Scientist: How does a small helical binder grip a surface that mixes charged side chains, exposed backbone and hydrophobic patches? That is the problem posed by this site on a DUF3849 domain-containing protein from Dehalobacter.

The target sequence is MRNYDTVERWRDEYYCKLQDCKKAMMDDYALSQAYNNHTFREFMEQLIGTHGLEHVSLLLSNTIREAPWDGRYSGEIKAWANRYPAIQPAPAEQKEPMRIFALSLYEHPVILNQAARIAMQKEKELAHPKHKEPER

The starting 64-residue minibinder is SRKELKKRVIKIGDITADIAEKKGKITKEEAKDNKKDLKEMVLSQKSDKGILKLLIEQVKVLLN

Colleague: The effect of each mutation is inferred from modelled structures, so poses and outcomes are computed, not measured. Each candidate is built on and compared with the best so far, the working design.

Scientist: Does K36L/E40K, in the binder's second helix, enhance predicted affinity?

Colleague: No, it is greatly diminished. K36 forms a salt bridge with target E76, while E40 lies against S74 and hydrogen-bonds to the G75 backbone. Neither replacement can play the same polar role, and the candidate has no reliable pose.

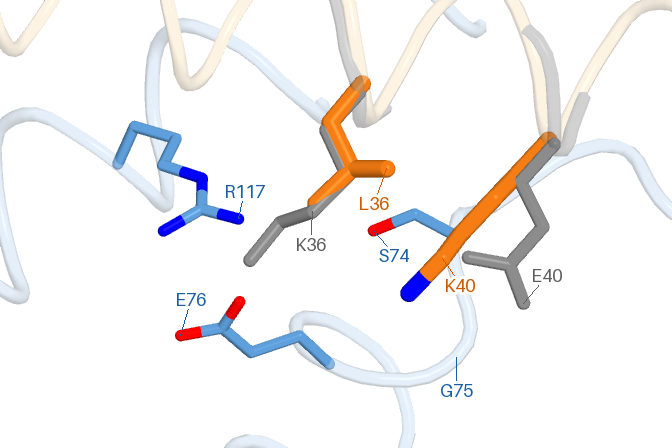
K36L/E40K overlaid on the earlier pose near S74, G75, E76 and R117, with old side chains gray, new ones orange and target residues blue. Only one of the repeated predictions is pictured each time, with dashes for its possible hydrogen bonds; the description keeps to bonds found in a majority of the models.

Scientist: Does D37E/E40I sacrifice modelled binding strength?

Colleague: Yes, heavily. D37, also in helix 2, hydrogen-bonds to target S74 and N113 and pairs with R117. Glutamate keeps the charge but may reach too far, while isoleucine cannot accept E40's hydrogen bond.

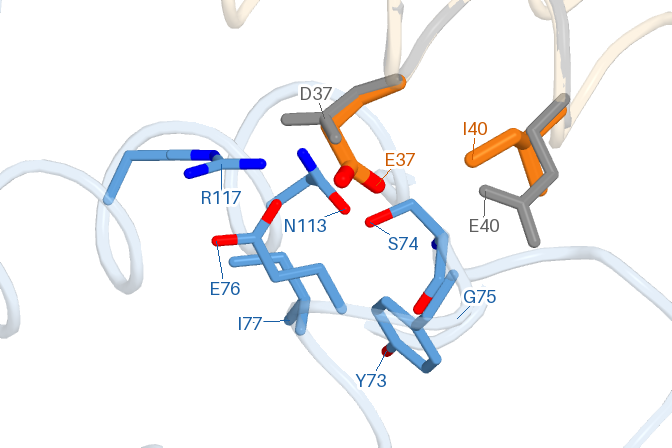
D37E/E40I overlaid on the earlier pose near S74, G75, N113 and R117.

Scientist: Is D33Q/K36F/E57V predicted to be favourable or unfavourable?

Colleague: Very unfavourable. It removes helix 2's charge pairs from D33 to target R117 and from K36 to E76. It also replaces E57 in helix 3, which hydrogen-bonds to H108 and the backbone of V110 and I111. The blame cannot be apportioned.

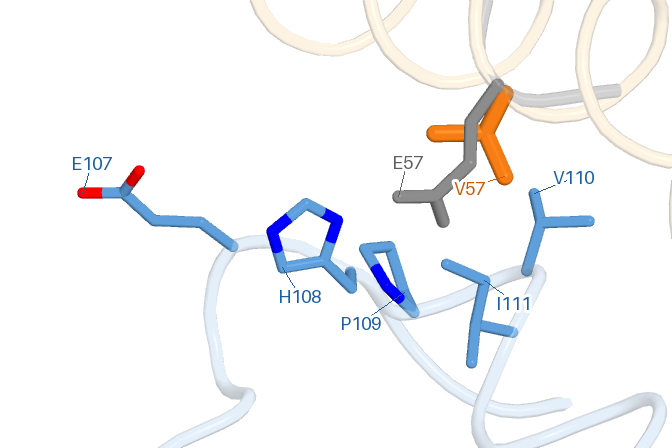
E57V overlaid on the earlier pose near H108, V110 and I111.

Scientist: Does E57I/K60Y improve computed affinity?

Colleague: No, it falls sharply. Isoleucine offers hydrophobic surface to target V110 and I111 but cannot make E57's hydrogen bonds. K60, further along helix 3, only grazes Y35, and where tyrosine would sit is uncertain.

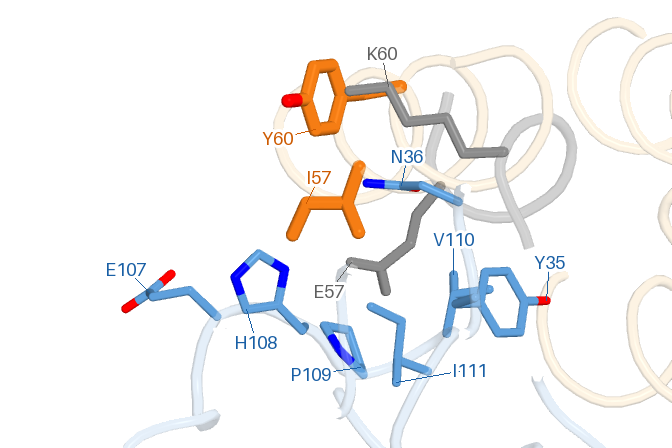
E57I/K60Y near Y35, H108, V110 and I111.

Scientist: Does E40F/Q45L cost predicted strength?

Colleague: Yes, a great deal. Q45, in a binder loop, only brushes target D70, G71 and R72, so the likelier cause is phenylalanine's inability to hydrogen-bond to G75.

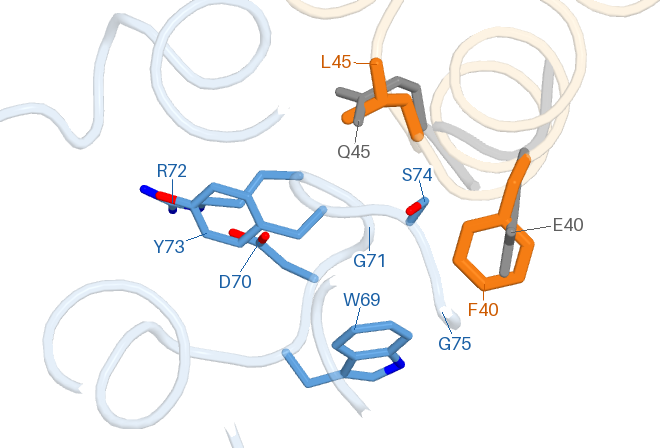
E40F/Q45L overlaid on the earlier pose near D70, G71, R72, S74 and G75.

Scientist: How is E40D/L54Q/Q58E expected to affect binding?

Colleague: Very unfavourably. Aspartate may be too short to reach target G75. In helix 3, L54's hydrophobic contact with P109 is exchanged for a polar group, and Q58, which skims V110, becomes charged. Any of these could matter.

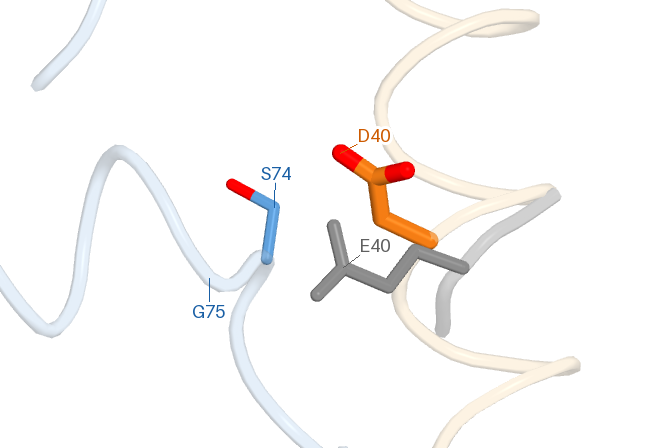
E40D near S74 and G75.

Scientist: Does E30K/D37L/E57H raise modelled affinity?

Colleague: No, it drops steeply. E30 in helix 2 pairs with target R41, which lysine would probably repel. The carboxylates of D37 and E57 go too, and no dependable pose emerges.

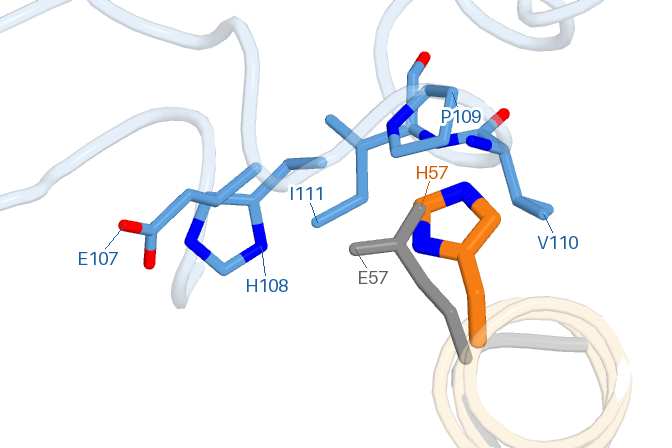
E57H overlaid on the earlier pose near H108, V110 and I111.

Scientist: Does E57L/N64L give up predicted strength?

Colleague: Yes, severely. N64, at the binder's C-terminus, hydrogen-bonds to target N36. Leucine side chains can replace neither that bond nor those of E57.

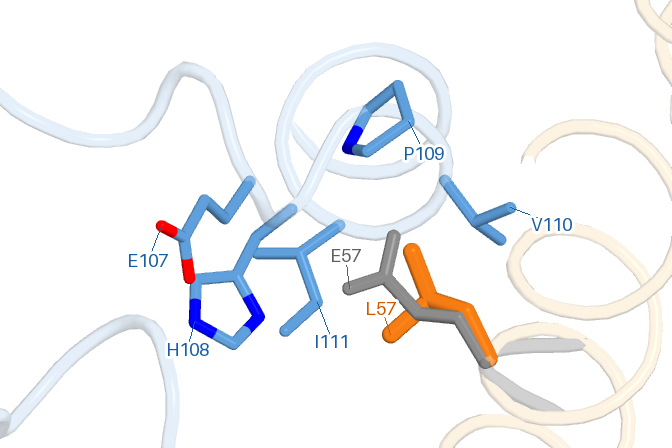
E57L overlaid on the earlier pose near H108, V110 and I111.

Scientist: Is Q58L/K60S/N64S favourable in the model?

Colleague: Unfavourable, though less drastically. Q58 and K60 make only marginal contact with target V110 and Y35, and serine may fall short of N36. With the pose unresolved, that remains conjecture.

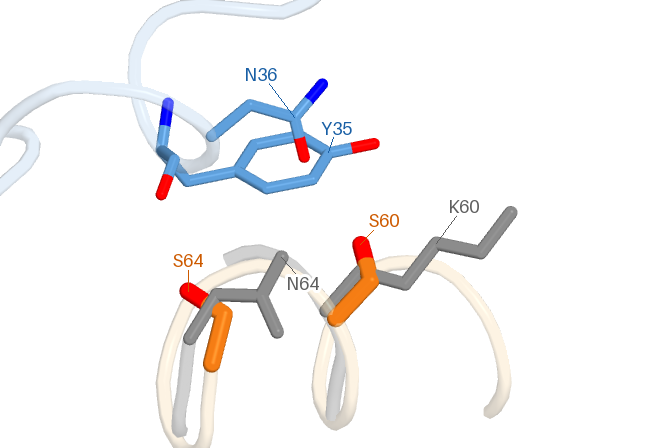
K60S/N64S overlaid on the earlier pose near Y35 and N36.

Scientist: Is affinity expected to rise with E30P/Q45S/E57A?

Colleague: No, it is much diminished. Proline removes the salt bridge to target R41 and may distort helix 2. Alanine strips away E57's hydrogen bonds and most of its packing, while Q45 has little contact to lose.

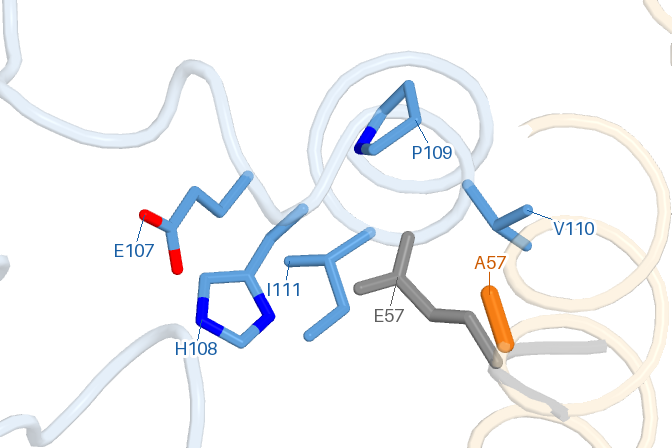
E57A overlaid on the earlier pose near H108, V110 and I111.

Scientist: Does Q45H/E57V sacrifice computed strength?

Colleague: Yes, by a wide margin. Since Q45 is peripheral, suspicion falls on valine, which cannot satisfy the target backbone at V110 and I111.

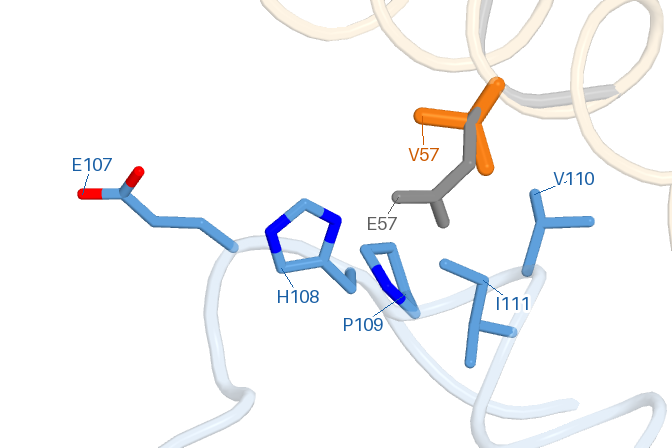
E57V overlaid on the earlier pose near H108, V110 and I111.

Scientist: Which way does the prediction go for E57M/V61F?

Colleague: Strongly unfavourable. Methionine resembles glutamate in reach but lacks its carboxylate. V61, in helix 3, rests against target V110 and I111, where a phenyl ring may crowd the fit.

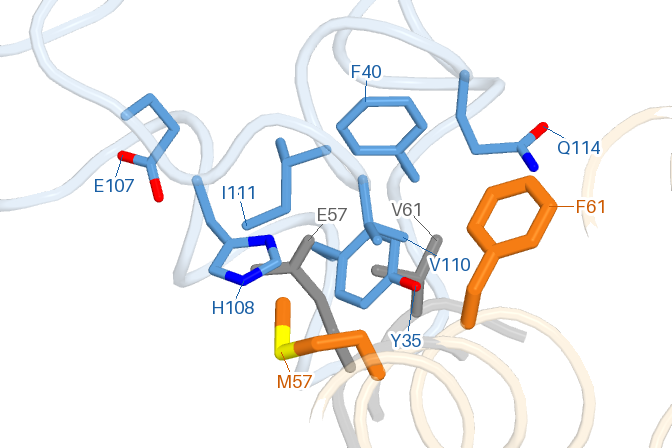
E57M/V61F near Y35, F40, H108, V110 and I111.

Scientist: Does L54I/N64W enhance modelled affinity?

Colleague: No, it is far lower. Isoleucine's branching could alter the fit against target P109, and bulky tryptophan is unlikely to reproduce the bond to N36. No trustworthy pose is available to distinguish these.

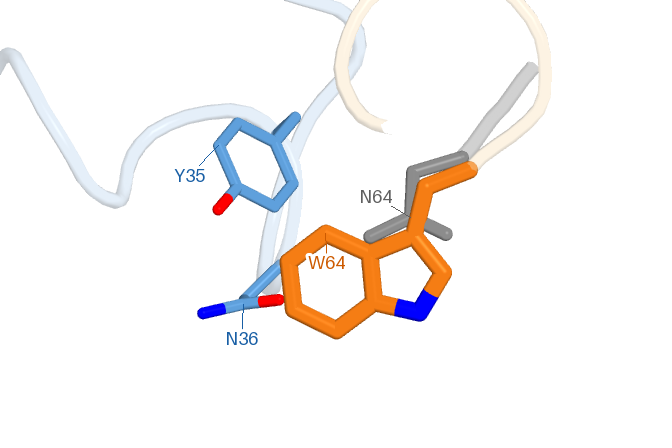
N64W overlaid on the earlier pose near Y35 and N36.

Scientist: Does E40K/N64V weaken predicted binding?

Colleague: Yes, greatly. The side chains that hydrogen-bond to target G75 and N36 are both replaced, plausibly loosening separate parts of the site. The start remains the working design.

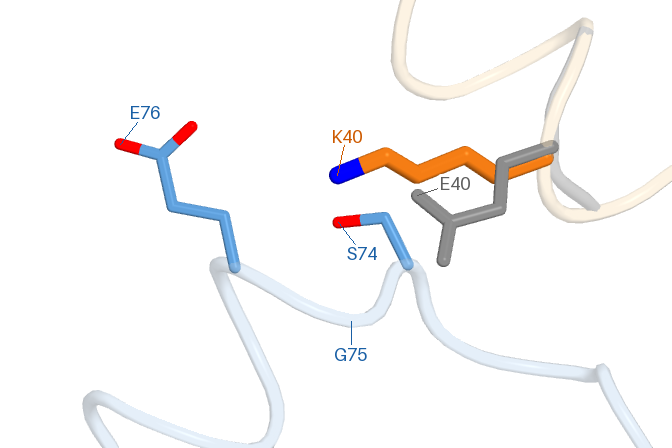
E40K overlaid on the earlier pose near S74, G75 and E76.

Scientist: Is K53R/Q58F, in helix 3, computed to be favourable?

Colleague: Favourable, and it becomes the working design. F58 settles against target V110, which glutamine only skimmed. R53 finds no steady partner, so K53's salt bridge to E107 is lost, and D37 stops packing against N113. Better hydrophobic burial is a plausible explanation, but neither mutation is tested alone.

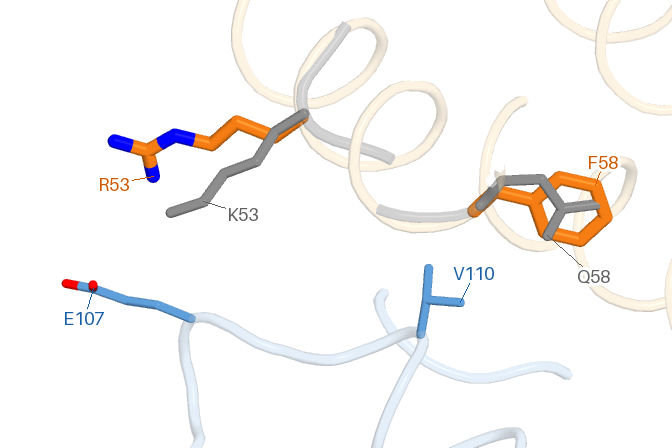
K53R/Q58F near E107 and V110.

Scientist: Does adding K25Y/D33L enhance predicted affinity?

Colleague: No, it is greatly diminished. K25, in a binder loop, has no stable target contact, and leucine gives up D33's salt bridge to R117. The placement is too uncertain to show what either new side chain does.

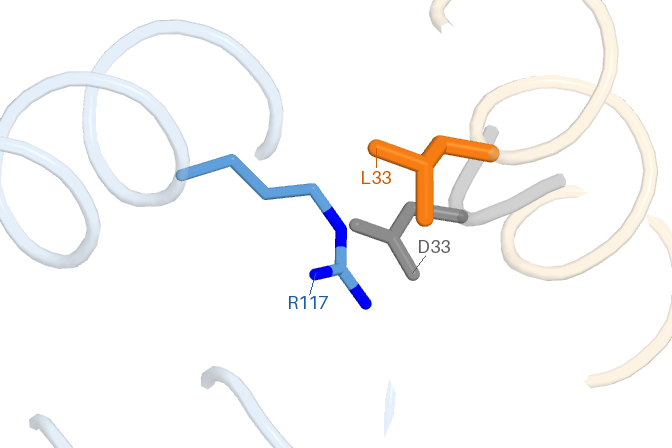
D33L near R117.

Scientist: Does N34D/K60N/L62H sacrifice modelled strength?

Colleague: Yes, heavily. K60 now lies against target Y35, and the shorter asparagine may lose that contact. N34 in helix 2 just grazes Q114, and L62 in helix 3 has no steady partner, so the old contacts say little about those mutations.

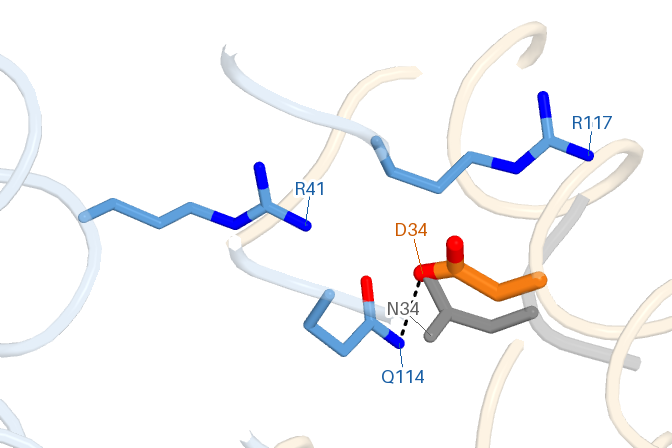
N34D near R41, Q114 and R117.

Scientist: What is the predicted effect of D33K/E57L/F58Y?

Colleague: Very unfavourable. Lysine brings positive charge toward target R117, leucine removes E57's hydrogen bonds, and tyrosine adds a hydroxyl to the ring beside V110. Their effects cannot be separated.

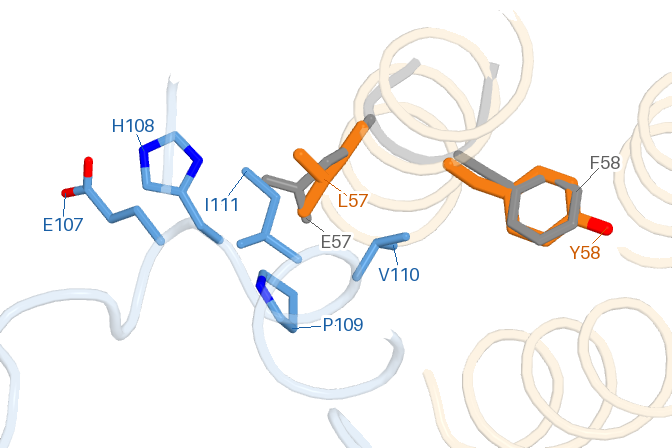
E57L/F58Y overlaid on the earlier pose near H108, V110 and I111.

Scientist: Does K25Y/D33L/L62N enhance computed affinity?

Colleague: Yes, greatly, and it becomes the working design. Y25 meets target T39, L33 lies against R117 without a salt bridge, and N62 hydrogen-bonds to Q114. Binder N34 also settles against Q114, while M41 loses contact with P109 and E57 loses its bond to the I111 backbone.

K25Y/D33L alone fares far worse, so L62N makes the difference in this background, perhaps by securing helix 3 to Q114. Whether it needs the other two mutations is unknown.

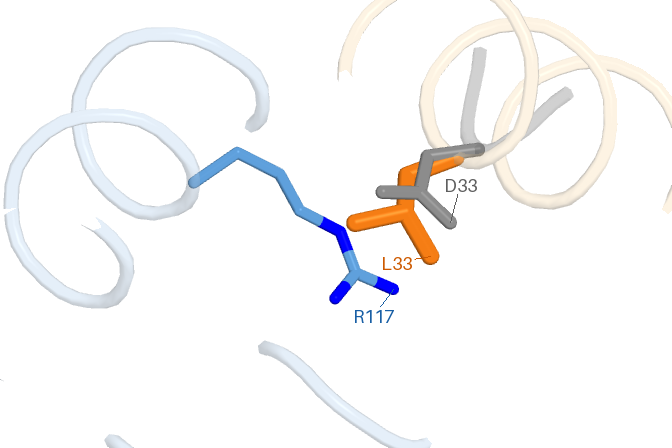
D33L near R117.

Scientist: Which design is best overall?

Colleague: That one, carrying K25Y/D33L/K53R/Q58F/L62N. It has a confidently modelled interface and is predicted to bind far better than the start.

Its sequence is SRKELKKRVIKIGDITADIAEKKGYITKEEAKLNKKDLKEMVLSQKSDKGILRLLIEFVKVNLN

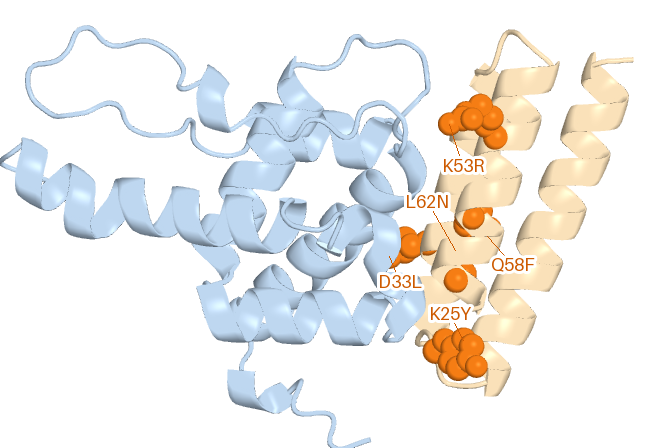
The final complex, with the target pale blue, the binder pale orange and side chains that differ from the start as orange spheres.

Scientist: So what does this target want from a binder?

Colleague: The predictions favor keeping precisely placed carboxylates: binder D37 for target S74, N113 and R117, E40 for the G75 backbone, and E57 for H108 and the V110 backbone. E30 and K36 supply opposite charges for R41 and E76.

Around these, they favor hydrophobic packing: binder M41 against target R72, Y73 and V110, F58 against V110, and V61 against Y35, F40 and I111. Y25 covers T39, and K60 and N64 meet Y35. Position 62 suits a small amide that can bond to Q114, and with that present, leucine can serve at 33.

They argue against replacing the carboxylates at 37, 40 and 57 with hydrophobic groups, changing the reach of D37 or E40, or aiming lysines at the target's arginines. Those mutations always come in combination, so each individual warning is an inference.